User: The target is a glycosyl transferase from Actinomycetes.

Target sequence: MSVPTPVPSVLLWHVHGSWTEAFVAGPHRYLTPVNSERDADGRGLCGRNWPQAQEIPLSQLRDEDVDLVVLQRPHELELATRWLGRRPGLDVPTARLLPEVARRRVRA

Starting antibody Fv, numbered sequentially along each chain: VH: EVKLLESGGGLVKPGGSLKLSCTASGITFMNGEMSWVRQIPEKRLEWVASIYNSGTAFYPDSVAGRFTISRDNVRNILYLQMSSLRSEDTALYYCARGRRLNYWGQGTLVTVSS VL: DIVMTQAAFSNPVTLGTSASISCRSTKSVIDSNGVNWLYWYLQKPGQSPQLLIYQASNRASGVPNRFSSSGSGTDFTLRISRVEAEDVGVYYCAQRLSEPWTFGGGTKLEIK

Folding the sequences together gives this model.
Amino acid sequence: MSVPTPVPSVLLWHVHGSWTEAFVAGPHRYLTPVNSERDADGRGLCGRNWPQAQEIPLSQLRDEDVDLVVLQRPHELELATRWLGRRPGLDVPTARLLPEVARRRVRA
Amino acid sequence: EVKLLESGGGLVKPGGSLKLSCTASGITFMNGEMSWVRQIPEKRLEWVASIYNSGTAFYPDSVAGRFTISRDNVRNILYLQMSSLRSEDTALYYCARGRRLNYWGQGTLVTVSS
Amino acid sequence: DIVMTQAAFSNPVTLGTSASISCRSTKSVIDSNGVNWLYWYLQKPGQSPQLLIYQASNRASGVPNRFSSSGSGTDFTLRISRVEAEDVGVYYCAQRLSEPWTFGGGTKLEIK
Repeated sequence: MSVPTPVPSVLLWHVHGSWTEAFVAGPHRYLTPVNSERDADGRGLCGRNWPQAQEIPLSQLRDEDVDLVVLQRPHELELATRWLGRRPGLDVPTARLLPEVARRRVRA
Repeated sequence: EVKLLESGGGLVKPGGSLKLSCTASGITFMNGEMSWVRQIPEKRLEWVASIYNSGTAFYPDSVAGRFTISRDNVRNILYLQMSSLRSEDTALYYCARGRRLNYWGQGTLVTVSS
Repeated sequence: DIVMTQAAFSNPVTLGTSASISCRSTKSVIDSNGVNWLYWYLQKPGQSPQLLIYQASNRASGVPNRFSSSGSGTDFTLRISRVEAEDVGVYYCAQRLSEPWTFGGGTKLEIK
């Protein structure tokens, strides 16, 4: 069996539909947290057809290779730290977006 | 294509030291967890060490205090400094990348014998 | 340490038939969120190990769907439907619930 060359993986929460749509149109693999409630911290794709994005339950994140964490809301740092088992900004490269930046396309 | 290549293995006497290297290509080295896993010929695999891109390192008790994992993220090289070597450290040492040990090198043989 | 136990040899199988490989752990590998941190690797003759299954049931990229895994907690089974000659090798289970990561002793798949 051959192993394909990996594409960088980016972890980000689906906070705003139109912003997320623009962001995940980029050249990477995008991981969006999902939970059974699909609440504000687990929306996943919410039925959107974003071919480079996929849902990931937070409980399965620990063994996922994540090349970049994108933080949009303050509490996401704590969520990412807990579920990755690694420290964003120290163990995993991390970008924190200000509210005004979140309305623009962000390239990793 | 991801390629990992180990080197630095050889014959060493008990109590001696040896430094292994692993070069990585075809993948962004700086963003991936790297590990050393060893295999006693035709027997059990044993996790030896892991290191985050930050330099934070983890070891099992069997090698803690004797082995040091380190990485050079500019040159894409993973190292394993082994000291106070014992006969039970004789093994084929693999370099591996990924949280699931997704990519493995071919291994470098370390023989500890009088 | 969590000890992973496998039989050293599978029952020999005829090409095209199914094979099963068992793995048992001394402690449950399920975390508080219900995830089984169990992995399967294949080491073909003369090659390094390669990942087949992660989190007990997920196939790694490029792994054919004739490989599947079942089980939970302490008892796991890797099943290979329609065994091919290229499936020959040693199959290892491993756990990553807690450090140290530990591997089973490996089960050699034999073809009649």

Every structure and effect discussed here is predicted by computer rather than measured.

Do heavy-chain F29S and Y52L give the target a stronger partner? Phe29, in CDR-H1, has no steady target contact, while Tyr52, in CDR-H2, rests against the target's Arg86 and Asp91.

Advisor: No, a far weaker predicted partner, with no reliable binding arrangement. Either change could be responsible, so the starting design remains the template.

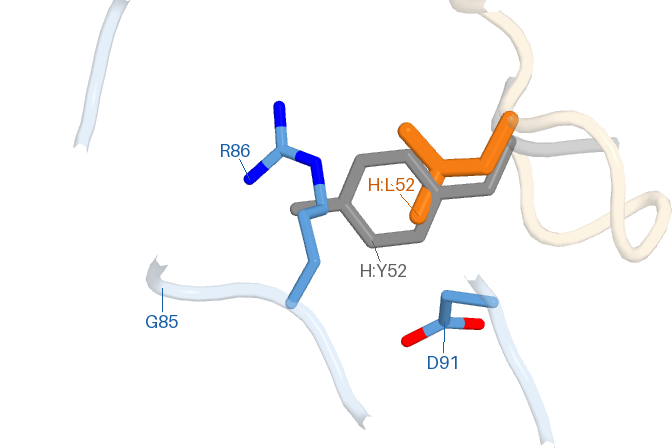
Heavy-chain Y52L near target Arg86 and Asp91, with the old side chain gray, the new one orange and target residues blue. Only one of the repeated predictions is pictured each time, with dashes for its possible hydrogen bonds; only those that persist from model to model count as bonds in the text.

User: Is heavy-chain F29S with light-chain N58K expected to increase affinity? Like Phe29, Asn58 in CDR-L2 makes no lasting target contact.

Advisor: No, a large decrease is expected, and the complex is too uncertain to interpret. Phe29 may support CDR-H1 from within, which a small, polar serine could not do.

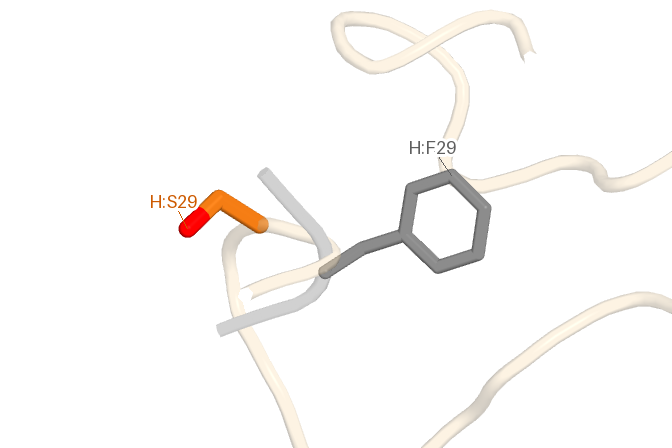
Heavy-chain F29S overlaid on the template's pose, with no target residue close enough to draw.

User: Does binding get worse or better with heavy-chain S54K and light-chain Q55R? Ser54 hydrogen-bonds to target Asp91, and Gln55 to target Asp63 and the Gln60 backbone.

Advisor: Most likely neither, by the prediction, so the template stays. Arg55 keeps the backbone bond and forms salt bridges with target Asp63 and Glu64. Lys54 trades Asp91 for the target's Leu90 backbone, and heavy-chain Asn31 loses target Asp67. Gains and losses may cancel.

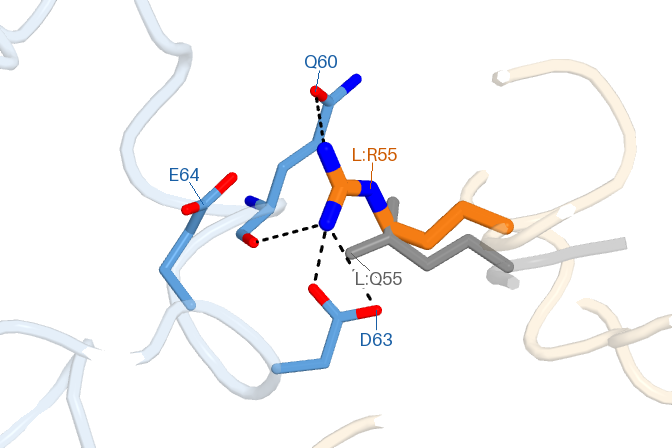
Light-chain Q55R beside target Gln60, Asp63 and Glu64.

User: Should I expect heavy-chain Y52F and light-chain L97W to leave binding intact? Tyr52 lies against target Arg86 and Asp91, and the backbone of Leu97, in CDR-L3, hydrogen-bonds to target Arg62.

Advisor: No, expect a large change for the worse. No dependable complex emerges. Bulky tryptophan might displace that backbone, but its effect cannot be separated from losing the tyrosine hydroxyl.

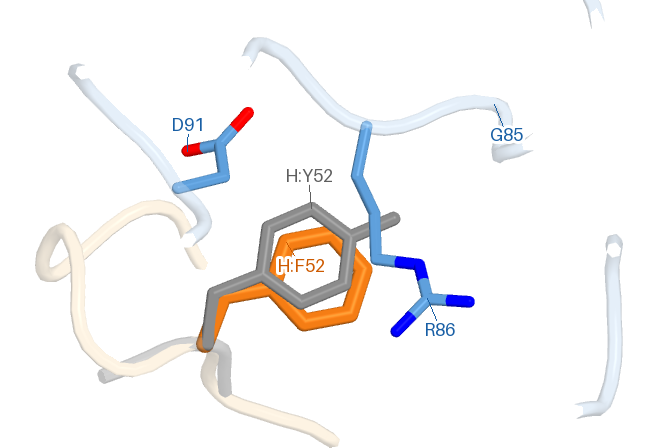
Heavy-chain Y52F overlaid on the template's pose, near target Arg86 and Asp91.

User: Do heavy-chain F29S and light-chain I30L, in CDR-L1, make a stronger partner? Neither original residue steadily touches the target.

Advisor: No, a much weaker one in the prediction, without a settled position on the target. Three different pairings now cast suspicion on Ser29, though none isolates it.

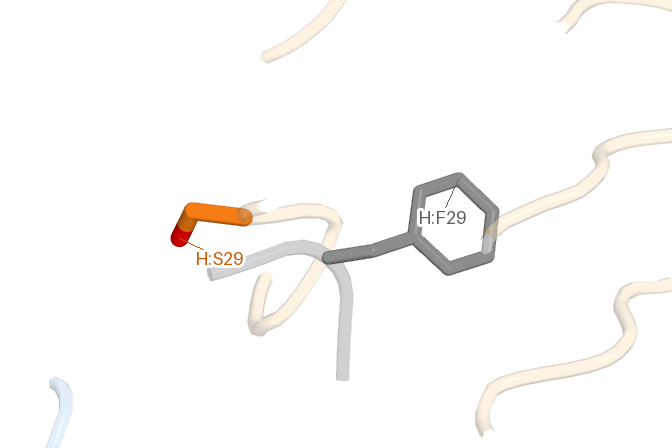
Heavy-chain F29S overlaid on the template's pose, with no target residue nearby.

User: Is heavy-chain Y52L with light-chain N58K expected to raise affinity? Of the original residues, only Tyr52 holds the target, at Arg86 and Asp91.

Advisor: No, a steep drop is expected, and the antibody cannot be placed reliably. In this template, leucine may be too small to replace the ring's contacts.

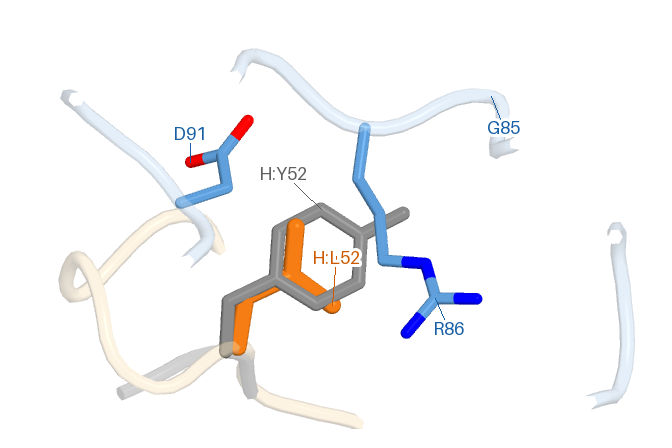
Heavy-chain Y52L overlaid on the template's pose, near target Arg86 and Asp91.

User: Is binding worse or better when heavy-chain Y52L, at that same contact, comes with light-chain I30L, off the interface?

Advisor: Worse, the prediction suggests, though less drastically. Leu52 only grazes target Asp91 and misses Arg86, while Leu30 stays clear of the target. Heavy-chain Asn31 loses target Asp67, and light-chain Leu97 loses its bond to target Arg62. Reduced packing at position 52 plausibly contributes.

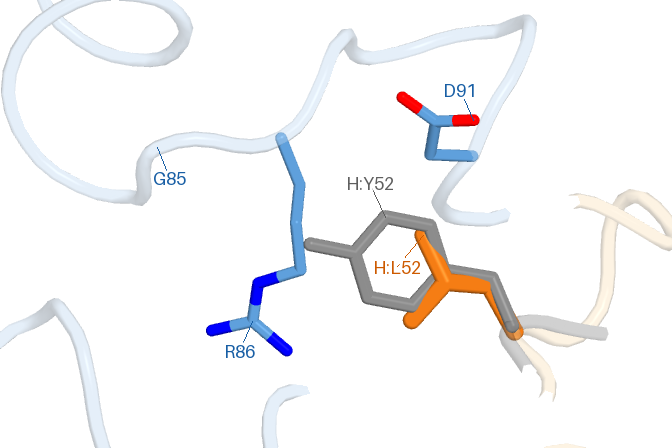
Heavy-chain Y52L beside target Arg86 and Asp91.

User: Should heavy-chain Y52K and light-chain V35A leave binding intact? They replace the ring against target Arg86 and Asp91, and a CDR-L1 valine against target Ser59.

Advisor: No, predicted binding changes greatly for the worse, leaving no trustworthy contacts. Lysine could be repelled by Arg86, and alanine offers Ser59 less surface.

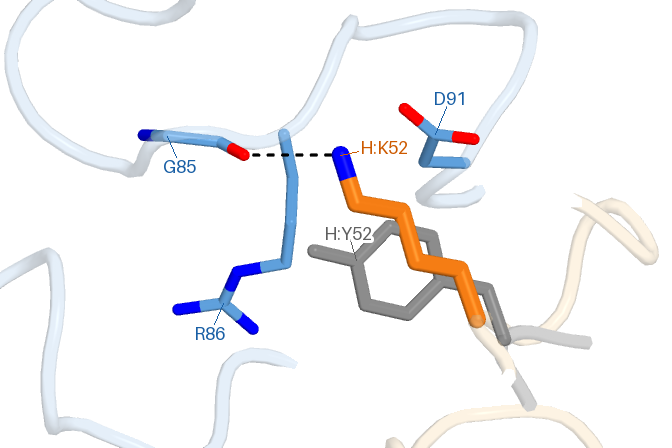
Heavy-chain Y52K near target Arg86 and Asp91.

User: Do heavy-chain N31T and R100K give a stronger partner? Asn31 touches target Asp67. Arg100, in CDR-H3, forms salt bridges with target Asp63 and Glu64 and hydrogen-bonds to the Asp63 backbone.

Advisor: No, the modelled partner is far weaker, and its placement is unresolved. Lysine keeps the charge but lacks arginine's broad guanidinium group, which can make several bonds at once. Thr31 may also contribute.

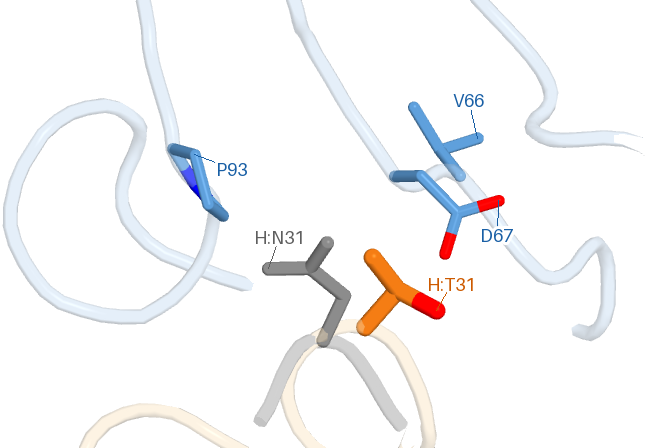
Heavy-chain N31T overlaid on the template's pose, near target Asp67 and Pro93.

User: Are heavy-chain R100Q and light-chain R96Y expected to increase affinity? Arg100 pairs with target Asp63 and Glu64, while the backbone of Arg96 bonds to target Arg62.

Advisor: No, a large decrease is expected, with no convincing complex. Glutamine cannot form salt bridges, and both changes remove positive charge near an acidic target loop, which may explain the loss.

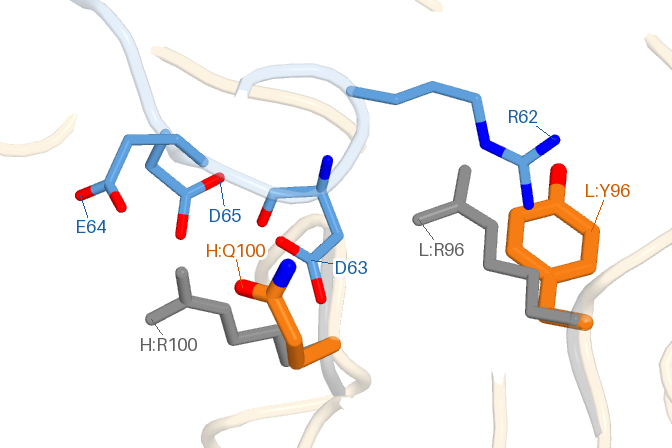
Heavy-chain R100Q and light-chain R96Y overlaid on the template's pose, beside target Arg62 through Asp65.

User: Does binding get worse or better with heavy-chain R99H and light-chain R96Q? Arg96 has its backbone bond to target Arg62. Arg99 bonds to the target's Arg62 backbone, lies against its Asp63, Asp65 and Arg86, and bonds to Asp65 through its own backbone.

Advisor: Much worse, according to a prediction too uncertain to show contacts. Histidine is shorter and mostly neutral, so it probably cannot span those residues, although Gln96 could share the blame.

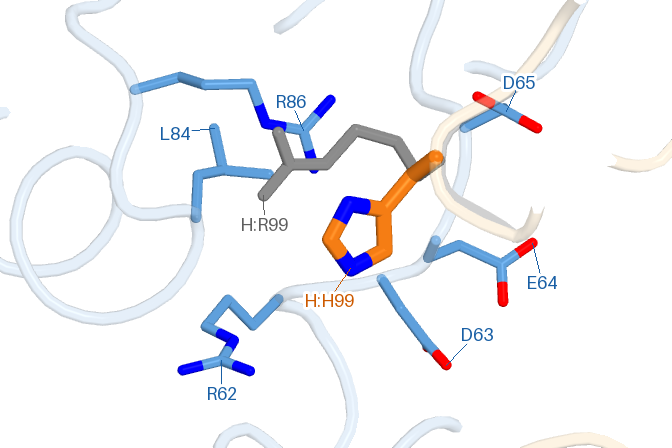
Heavy-chain R99H overlaid on the template's pose, near target Arg62 through Asp65 and Arg86.

User: Should heavy-chain N31A and R99D leave binding intact? Asn31 touches target Asp67, and Arg99 lies along the acidic loop, close to the like-charged target Arg86.

Advisor: No, expect it to become far worse, with no clear binding mode. Aspartate might suit Arg86, but it would also face Asp63 and Asp65 with little reach. Alanine's share is unknown.

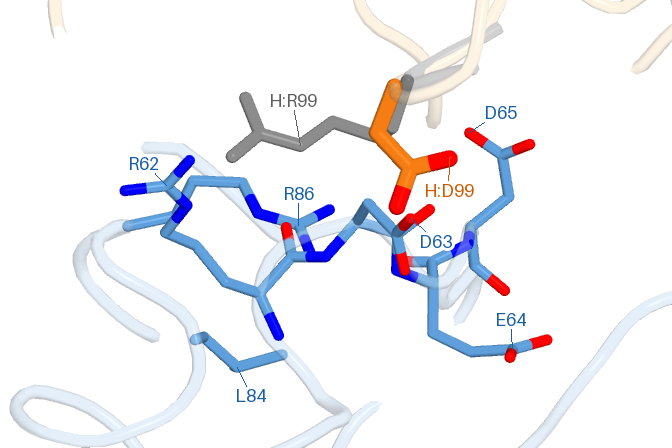
Heavy-chain R99D overlaid on the template's pose, near target Asp63, Asp65 and Arg86.

User: Do heavy-chain R99K and light-chain Q55L make a stronger partner? Both original residues contact target Asp63, and they bond to the target backbone at Arg62 and Gln60, respectively.

Advisor: No, a far weaker predicted one, again without a reliable complex. Keeping the charge at 99 is not enough in this pairing, and leucine cannot make glutamine's side-chain hydrogen bonds.

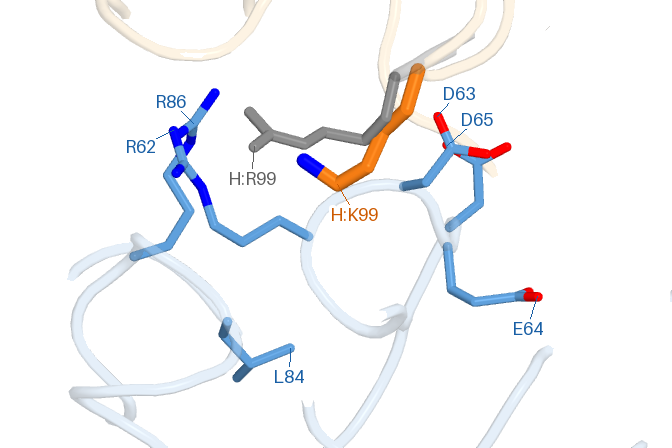
Heavy-chain R99K near target Arg62 through Asp65 and Arg86.

User: Are light-chain I30L and N58K together expected to increase affinity? Neither original residue has a steady target contact.

Advisor: Yes, an increase is expected, and this design becomes the template. Leu30 stays off the target, and Lys58 just brushes target Gln60. Heavy-chain Arg99 gains contact with target Glu64, and heavy-chain Thr56 takes over from Ser54 in bonding to target Asp91. Extra positive charge near the acidic loop may help, but these small shifts do not clearly explain the gain.

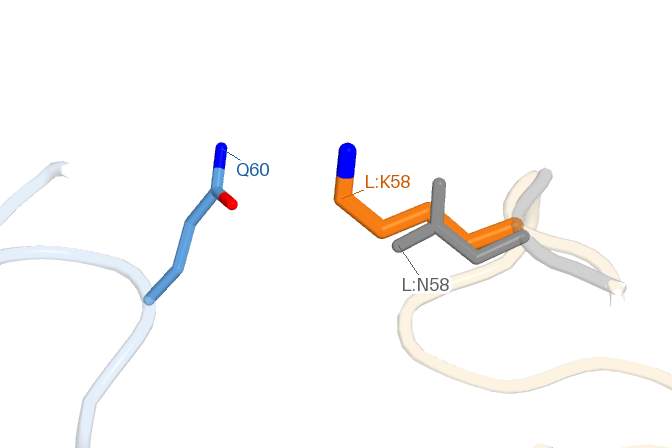
Light-chain N58K beside target Gln60.

User: Is binding worse or better on adding heavy-chain M34L and Y52L? Met34, in CDR-H1, has no steady target contact, and Tyr52 still meets target Arg86 and Asp91.

Advisor: Better, the prediction indicates, and both changes join the template. Leu34 stays off the target. Leu52 rests against target Arg86, which gains a salt bridge with heavy-chain Glu33, while heavy-chain Thr56 loses its Asp91 bond. Leucine may leave room for that bridge, but earlier Y52L designs fare poorly, so any benefit seems to depend on Leu34, the combined light-chain changes, or both.

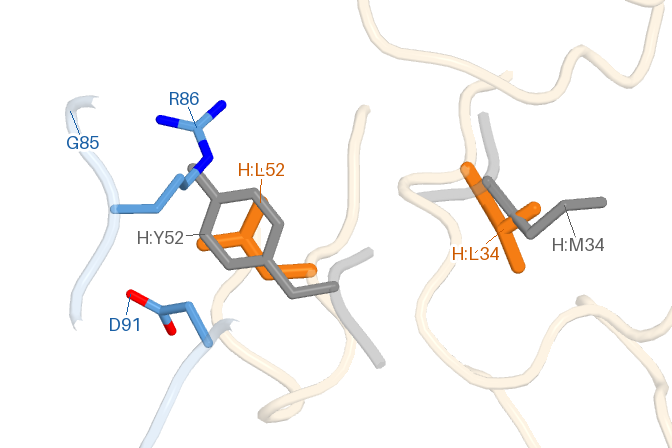
Heavy-chain Y52L and M34L, with target Arg86 and Asp91.

User: Should heavy-chain F29S and light-chain S98T, in CDR-L3, leave this template's binding intact? Neither original residue steadily contacts the target.

Advisor: No, predicted binding changes sharply for the worse, with no stable placement. Every design containing Ser29 fares this way, which fits a structural role for phenylalanine.

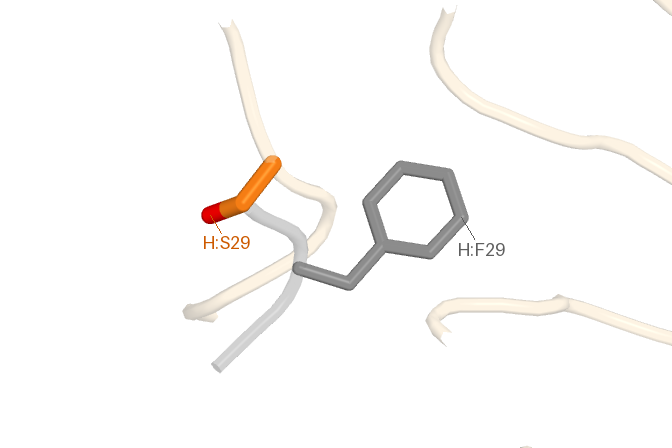
Heavy-chain F29S overlaid on the template's pose, with no target residue within drawing range.

User: Do heavy-chain L52Q and light-chain W37Y give a stronger partner? Leu52 touches target Arg86, and Trp37, in CDR-L1, covers target Gln60, Arg62 and Asp63.

Advisor: No, a much weaker one is predicted. Gln52 only skims Arg86 and Asp91, heavy-chain Glu33 loses its salt bridge, and the smaller Tyr37 no longer reaches Gln60. A new bridge from light-chain Asp31 to target Arg62 apparently cannot compensate.

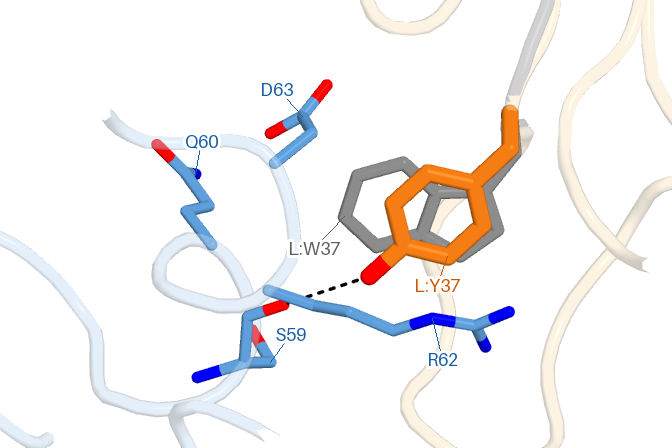
Light-chain W37Y beside target Gln60, Arg62 and Asp63.

User: Are heavy-chain G98R and light-chain N33V expected to increase affinity? Gly98, in CDR-H3, lightly touches target Asp65, and Asn33 sits against target Ser59 and Trp83.

Advisor: No, a large decrease is expected, and the contacts cannot be trusted. Arginine may crowd or reshape CDR-H3, and branched valine may fit poorly in asparagine's place.

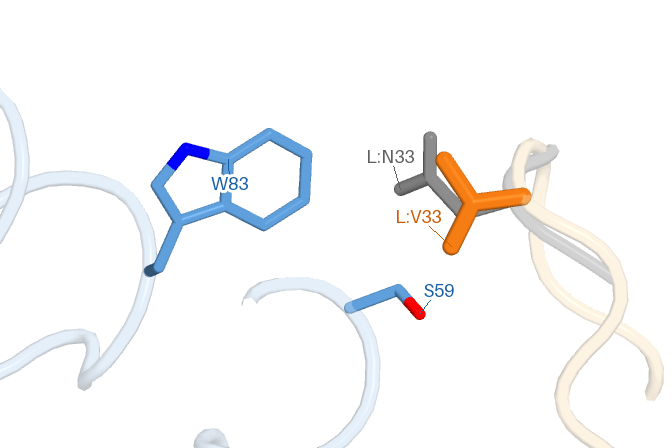
Light-chain N33V overlaid on the template's pose, near target Ser59 and Trp83.

User: Which design is best overall, and what does this target want?

Advisor: The best carries heavy-chain M34L and Y52L with light-chain I30L and N58K. Its predicted binding is far better than the start's, with moderate confidence in the interface.

Final sequence: VH: EVKLLESGGGLVKPGGSLKLSCTASGITFMNGELSWVRQIPEKRLEWVASILNSGTAFYPDSVAGRFTISRDNVRNILYLQMSSLRSEDTALYYCARGRRLNYWGQGTLVTVSS VL: DIVMTQAAFSNPVTLGTSASISCRSTKSVLDSNGVNWLYWYLQKPGQSPQLLIYQASKRASGVPNRFSSSGSGTDFTLRISRVEAEDVGVYYCAQRLSEPWTFGGGTKLEIK

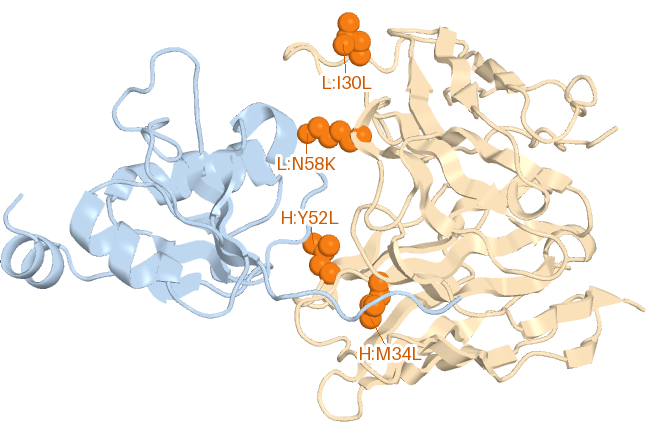
The whole final complex, with the target pale blue, the binder pale orange and side chains differing from the start as orange spheres.

The predictions favor positive charge and hydrogen-bond donors around the target's Arg62 to Asp65 loop. Heavy-chain Arg99 and Arg100 carry this site, joined at Asp63 by light-chain Tyr39 and Gln55. Light-chain Trp37 supplies a broad aromatic face, and the backbone of light-chain Arg96 and Leu97 holds target Arg62. Alongside, light-chain Asn33 and Val35 cover target Ser59, and light-chain Lys58 bonds to target Gln60 in the final model.

At target Arg86, the predictions favor acidic heavy-chain Glu33 beside nonpolar Leu52, though only with the other retained changes present. The small hydroxyl side chains of heavy-chain Ser54 and Thr56 bond to target Asp91 and Arg87.

They disfavor replacing either CDR-H3 arginine, even with lysine, shrinking light-chain Trp37, putting lysine or glutamine at heavy-chain 52, adding bulk at heavy-chain 98, or swapping heavy-chain Phe29 for serine despite its lack of target contact. All changes come in pairs, so these single-position preferences remain inferences.